# Tuning a minibinder against a Vibrio UTRA domain protein

The starting design is a 63-residue minibinder with five strands and one helix, set against a UTRA domain-containing protein from an unclassified Vibrio.

Target sequence: DLVNEGRLQRRPRLGTFVCEPTEKAESPLLDIRNIAEEVSNRGKAYRSKVLRQQALKADDTIAIKLGVMLGTQVFYSEIIHYEDSTPIQLELRWVNSQYAPSYLNQDFTQITPNQYLSNNCPLSAIEHTVEAIVPDSRIKLDLKMQANEPCLLLNRRTWSQDKLVSTALLYHPGNKYKLSS

Starting binder: SMKRRLILKLGDDVFRFRFDPDKKNGILRLFYDDEGNYIDVPFEALLDMVAKEGAELKIRIEF

In silico complex, binder last:
């Protein structure tokens, strides 16, 4: 309330973003839309490369992010998503095995993790954090990024029936991919 | 009813909004007080602030 009003006055550039609507409305962050559908809607060919799909024991960081005990078995996948020949997203996802027990049995070249989870874990809440990061060499290699290209990181957590089901790190090459609302 | 919250961190400033999306136009209506006052911001502009000005954007939706 009062805090926002005072800070808005000190940040006039935030106020100057109030402008005409754009025509570039894509899938909102609020809707569950898989990346394959987004690519196809742009008239491009989608494919994925599954780097890893396995059970892991949760370390300290993942235990906190998923609300499980340290050492709890969780399911993990690493996937590069492509638009034509261009990698547009590297997805690292941890899934609570209790709520999605068939996760490792899925062929993620035929269905995306988001699509699988949306079909099997009805959404009750979603949380996104978006930030720009300096990508490490692994991210640059996987996403075929240029040396000084910024990386957009989307941290996503999803709940089903008030249970925290999934946490994901979604890396995007900043020069080639824009997130949409 | 659906609860939609948006937090924008820019430097030392933290802005907290309730929001309504205009899905057809890519606009978010950001309510900055409890009296219904708002600004309309293209979502792409918020992402531009993240990419170019080091902002952090957090969005939470409860169904």
């Amino acid at each position: 309330d009062l805090v926002n009003e005072g800070r808005l006055q000190r940040r006039p550039r935030l106020g100057t973003f109030v402008c005409e609507p754009t025509e570039k409305a894509e899938s909102p962050l609020l809707d569950i839309r898989n990346i394959a559908e987004e690519v196809s809607n742009r008239g491009k060919a989608y494919r994925s490369k599954v780097l890893r799909q396995q059970a892991l024991k949760a370390d300290d960081t993942i235990a906190i992010k998923l609300g499980v005990m340290l050492g709890t078995q969780v399911f993990y996948s690493e996937i590069i998503h492509y638009e034509d020949s261009t990698p547009i997203q590297l997805e690292l996802r941890w899934v609570n095995s209790q709520y999605a027990p068939s996760y490792l049995n899925q062929d993620f070249t035929q269905i995306t993790p988001n699509q699988y989870l949306s079909n099997n874990c009805p959404l009750s809440a979603i949380e996104h954090t978006v930030e720009a990061i300096v990508p490490d060499s692994r991210i640059k290699l996987d996403l075929k990024m240029q040396a000084n290209e910024p990386c957009l990181l989307l941290n996503r957590r999803t709940w089903s029936q008030d249970k925290l089901v999934s946490t994901a790190l979604l890396y995007h090459p900043g020069n080639k991919y824009k997130l949409s609302s | 009813s659906m609860k939609r919250r948006l937090i924008l961190k820019l430097g030392d400033d933290v802005f907290r909004f309730r929001f309504d999306p205009d899905k057809k136009n890519g606009i978010l209506r950001l309510f900055y007080d409890d009296e219904g006052n708002y600004i309309d911001v293209p979502f792409e502009a918020l992402l531009d602030m993240v990419a170019k000005e080091g902002a952090e954007l957090k969005i939470r939706i409860e169904f």

The binder's fifth strand pairs, backbone to backbone, with the target strand running from Ser124 to Val130. Its helix lies against the target's Leu29, Val130 and Leu179, while its first two strands meet the target's N-terminal region around Arg7, Leu8 and Arg11.

All structures and binding outcomes here come from computation, not measurement. Each variant is made from the best design so far and compared with it.

## The paired strand and the helix beside it

The first variant is Ile59→Val. The binder's Ile59 rests on target Leu29 and shares a backbone hydrogen bond with target His128. The change is predicted to hurt binding, so it is dropped. Valine keeps both contacts, but it is one carbon shorter and may fill the space less well.

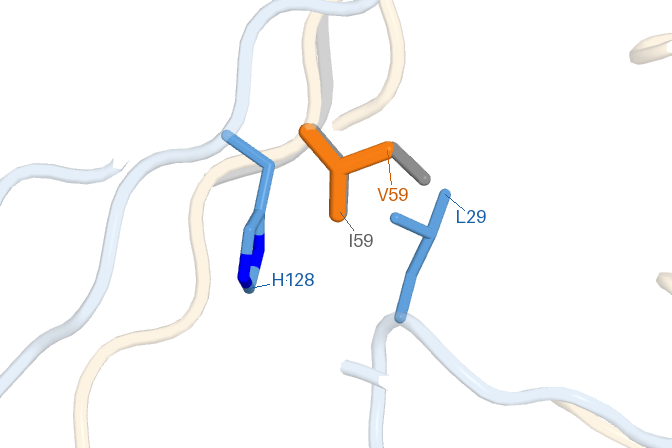
Ile59→Val beside target Leu29 and His128, with the old side chain gray, the new one orange and target residues blue. Each close-up shows one of several predicted models, with close polar atoms joined by dashes; only those that persist from model to model count as bonds in the text.

On the binder's helix, Leu47 sits against target Leu179. Introduce Leu47→Lys and what you get is a predicted decline in binding. Lysine still reaches Leu179, but hydrogen bonds to target Arg7 and Arg11 disappear elsewhere. A charge is probably costly on this hydrophobic surface, and leucine stays.

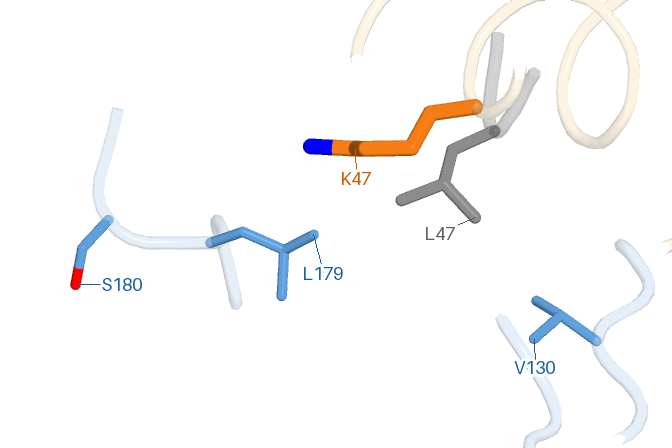
Leu47→Lys with target Val130, Leu179 and Ser180.

Phe43→His replaces a binder ring that lies against target Leu29, Ser180 and Ser181. On a quick pass, the model suggests it hurts binding. Histidine leaves those partners for target Ser27, likely because a smaller, more polar ring suits the site less well. Phenylalanine is retained.

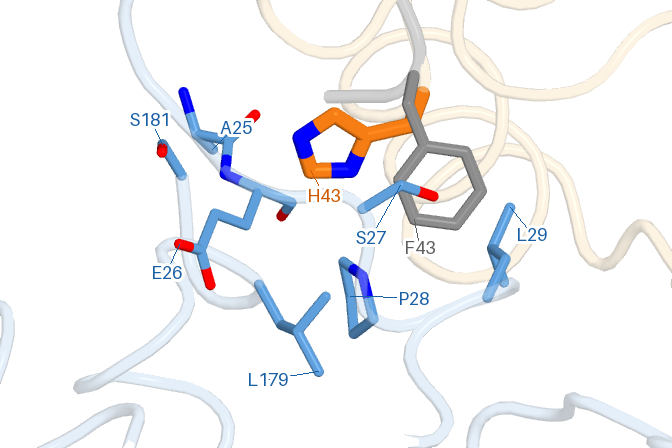
Phe43→His with nearby target residues, including Ser27, Leu29 and Ser181.

## The edge loop and the helix

The binder's Lys24, in a loop, only grazes target Ala25. Swapped into the best design so far, Lys24→Glu boosts predicted binding and is carried forward. The glutamate brushes the target's own Lys24, and binder Phe17 gains contact with target Leu8, though polar contacts with target Asn4, Arg7 and Arg10 go. A negative charge near a target lysine may help, but the contacts give no firm explanation.

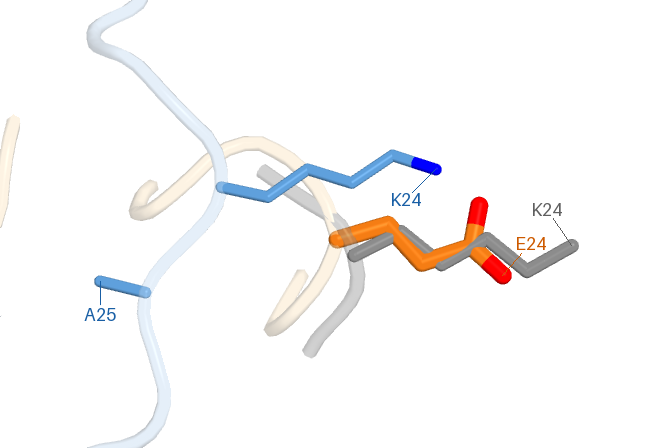
Lys24→Glu beside the target's Lys24 and Ala25.

Leu46→Tyr alters a binder helix residue that hardly meets target Leu14. The change hurts predicted binding badly and is discarded. Tyrosine finds no lasting partner, and other binder residues lose their hold on target Arg7 and Arg11. The bulky ring may disturb the binder's own packing.

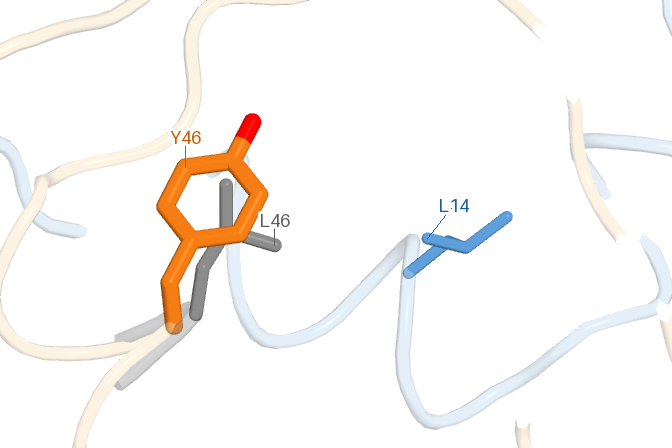
Leu46→Tyr near target Leu14.

Back in the binder's loop, Glu24 lightly touches target Lys24. Introduce Glu24→Phe and the result is a steep decline in modelled binding, so glutamate stays. The ring makes no steady target contact, and binder Phe19 and Lys23 come away from target Leu30. This position appears to prefer an acid to either a base or a large hydrophobic group.

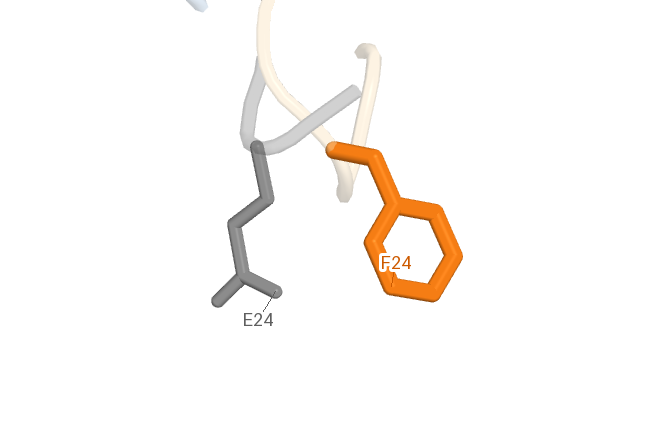
Glu24→Phe, with the old binder laid onto the new pose and no target residue close enough to draw.

## Across the strands and loop

The next variant combines Val14→Ala, Pro21→Arg and Leu57→Val. In the binder, Val14 has no steady target contact, Pro21 skims target Leu30, and Leu57 makes a backbone hydrogen bond with target Val130. Together they seem to hurt binding in the prediction, and none is kept. Arg21 gains a salt bridge to target Asp31 and Val57 holds the backbone bond, but the pose shifts and packing on target Leu8 and Arg11 is lost. No single edit can be blamed.

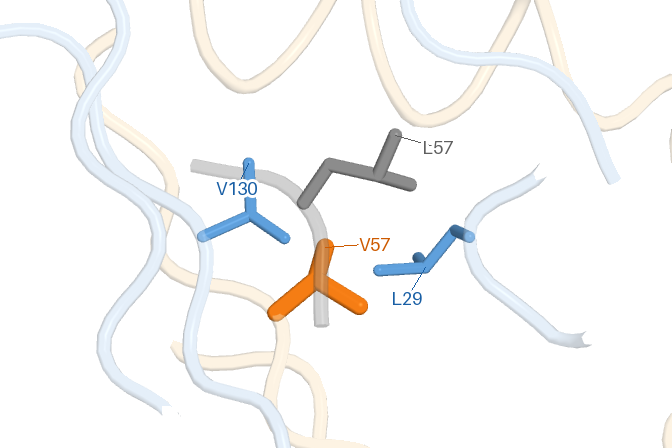
Leu57→Val with target Leu29 and Val130.

The binder's Asn25 makes glancing contact with target Pro21, Thr22 and Glu23. Placed in the best design so far, Asn25→Glu impairs predicted binding and is set aside. The glutamate has no steady partner, and binder Lys23 loses target Leu30. Repulsion from target Glu23 is one possible cause.

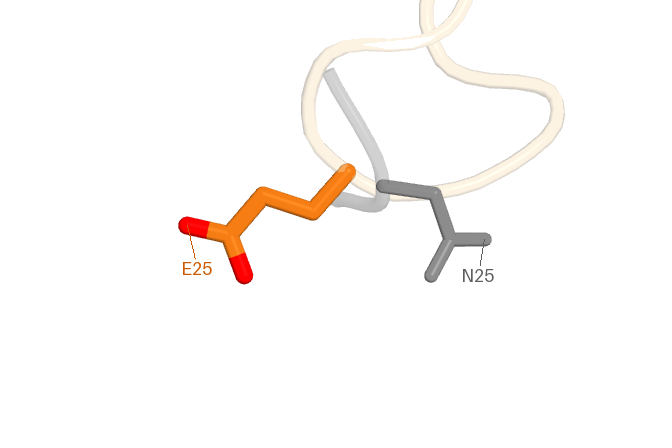
Asn25→Glu, with the old binder laid onto the new pose and no target residue within drawing range.

## The helix face and neighboring strands

Leu47→Met revisits the binder leucine that rests on target Leu179. The change is predicted to help binding and joins the best design so far. Methionine keeps Leu179 and also reaches target Val130. Like lysine it is long and flexible, but it is uncharged, which probably lets it settle between these hydrophobic residues.

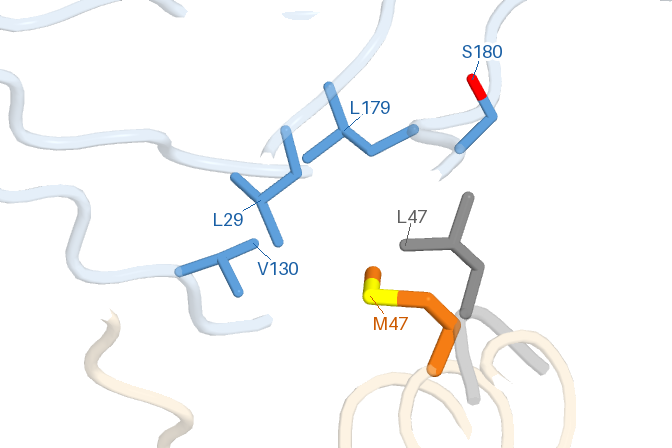
Leu47→Met among target Leu29, Val130, Leu179 and Ser180.

The binder's Asp20, on the second strand, has no lasting contact with the target. Introduce Asp20→Lys and you get no real shift in expected binding. Lysine finds no partner either, which likely explains why reversing the charge matters so little. Aspartate remains.

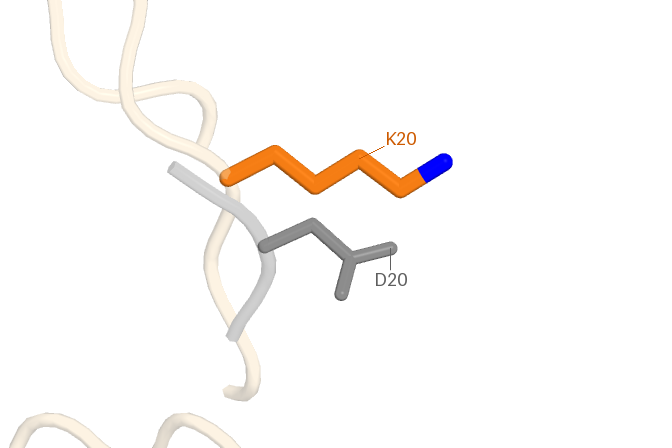
Asp20→Lys, with no target residue near enough to show.

Leu28→Ile, Val41→Arg and Met49→Asn arrive together. Binder Leu28 and Val41 just brush target Leu30 and Leu14, respectively, while Met49 leans on target Arg11 and Leu14. The trio seems to hurt modelled binding severely and is dropped. No reliable pose emerges, so there are no new contacts to read. Making two hydrophobic residues near Leu14 polar could be responsible, but the effects cannot be separated.

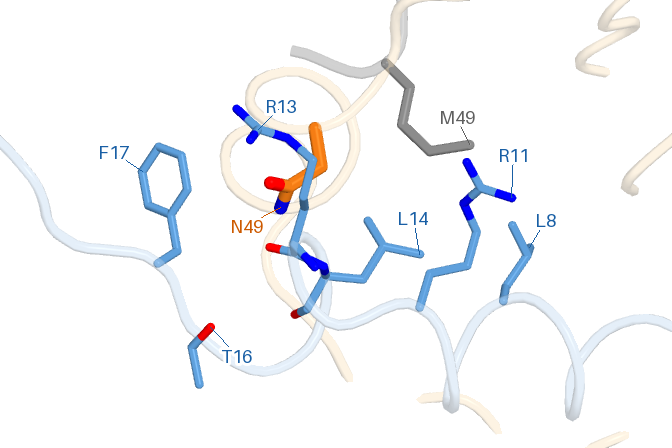
Met49→Asn, with the variant laid onto the earlier design's pose near target Arg11, Arg13 and Leu14.

The binder's Pro21 now sits against target Leu30. Swapped into the best design so far, Pro21→Ala leaves predicted binding essentially unaltered, and proline stays. Alanine only just reaches Leu30, suggesting that this particular contact contributes little.

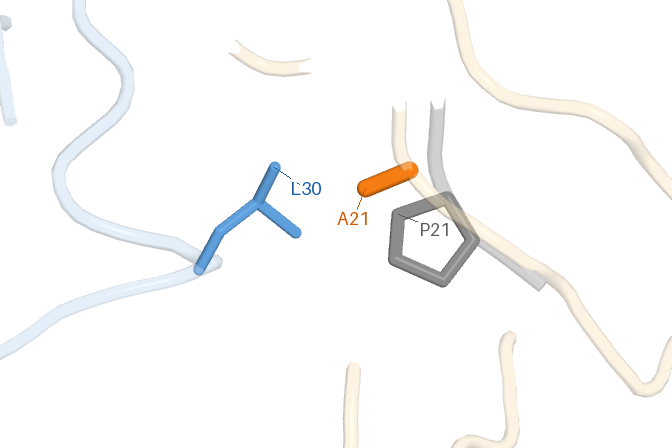
Pro21→Ala beside target Leu30.

## The two flanks of the interface

Leu57→Arg changes a binder residue that both packs against target Val130 and hydrogen-bonds to its backbone. The change is predicted to hurt binding sharply and is not kept. The binder adopts a different pose, with arginine bonding to the backbone of target Ala132 instead. A long, charged side chain probably cannot sit where leucine supports the strand pairing.

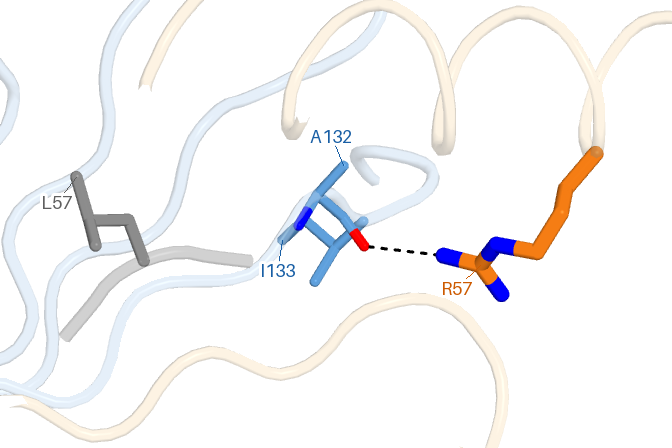
Leu57→Arg near target Ala132 and Ile133, with the old binder laid onto the new pose.

Binder Asp13 forms a salt bridge with target Arg7, Pro42 rests on target Phe17, and Leu46 grazes target Leu14. Introduce Asp13→Asn, Pro42→Ala and Leu46→Glu together and what you get is a large predicted decline in binding. The model finds no convincing pose, and all three are discarded. Position 46 has already fared poorly as tyrosine, which makes it a suspect without establishing the cause.

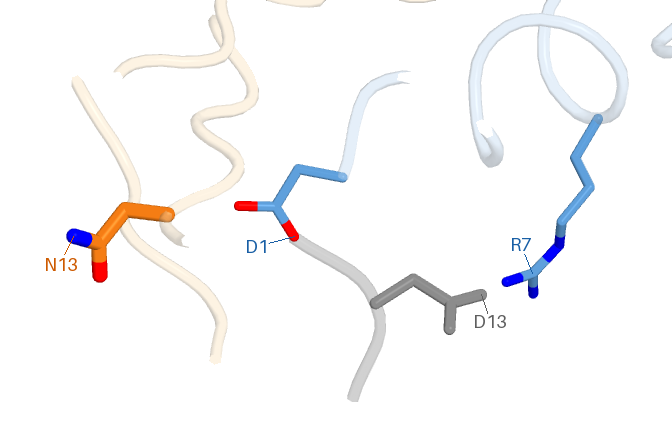
Asp13→Asn, with the variant laid onto the earlier design's pose near target Asp1 and Arg7.

Another variant joins Ala51→Glu, Glu56→Ile and Phe63→Tyr. Binder Ala51 skims target Ala132, and Glu56 touches target Thr129 while sitting near the like-charged Glu131. Phe63 covers target Leu123 through Ile126 and bonds to the backbone of Ser124.

This set seems to help binding in the model, and all three edits are carried forward. Glu51 lightly touches target Ala132 and Leu152, Ile56 packs against Glu131, and Tyr63 keeps most of the old ring's contacts. Relief of charge repulsion at position 56 is a plausible reason, although no edit is tested alone.

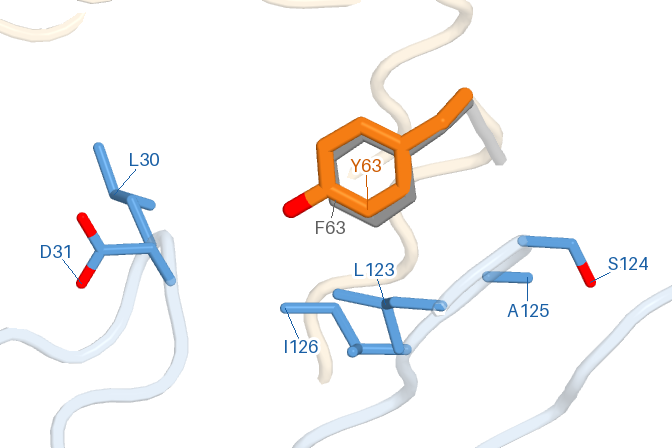
Phe63→Tyr with target Leu30, Asp31 and Leu123 through Ile126.

Asp13→Asn now appears by itself, at the binder residue that pairs with target Arg7. In the best design so far, it does not appreciably alter predicted binding, so aspartate stays. Asparagine loses the salt bridge, which therefore looks dispensable. That points toward Pro42→Ala, Leu46→Glu or the combination as the trouble in the earlier triple variant.

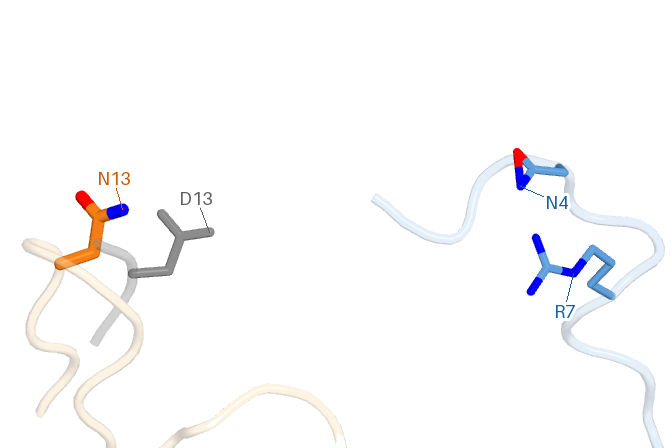
Asp13→Asn near target Asn4 and Arg7.

## What this target wants

The best design overall carries Lys24→Glu, Leu47→Met, Ala51→Glu, Glu56→Ile and Phe63→Tyr. It is predicted to bind far better than the start, with a confidently modelled interface.

Final binder: SMKRRLILKLGDDVFRFRFDPDKENGILRLFYDDEGNYIDVPFEALMDMVEKEGAILKIRIEY

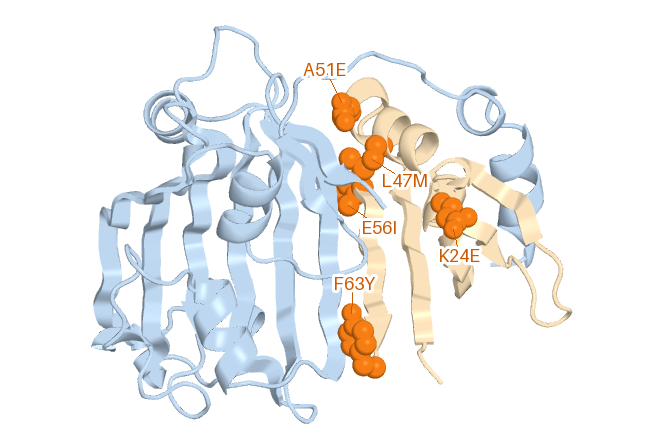
The final complex, with the target pale blue, the binder pale orange and the side chains that differ from the start as orange spheres.

The predictions favor a paired strand backed by hydrophobic side chains. Binder positions 57, 59, 61 and 63 bond to the backbone of target Val130, His128, Ile126 and Ser124. Leucine at 57 fares much better than arginine, and isoleucine at 59 beats valine. On the binder's helix, the models prefer phenylalanine at 43 and methionine at 47, which between them cover target Leu29, Val130, Leu152 and Leu179.

At the binder's edges, they favor glutamate at 24, asparagine at 25 and, as a group, Glu51, Ile56 and Tyr63. Positions 13, 20 and 21 tolerate the single edits tried.

The predictions argue against positive charge at binder positions 47 and 57, a more polar ring at 43, and aromatic rings at 24 and 46. Residues with little target contact can still matter, and a new salt bridge is no guarantee of better modelled binding.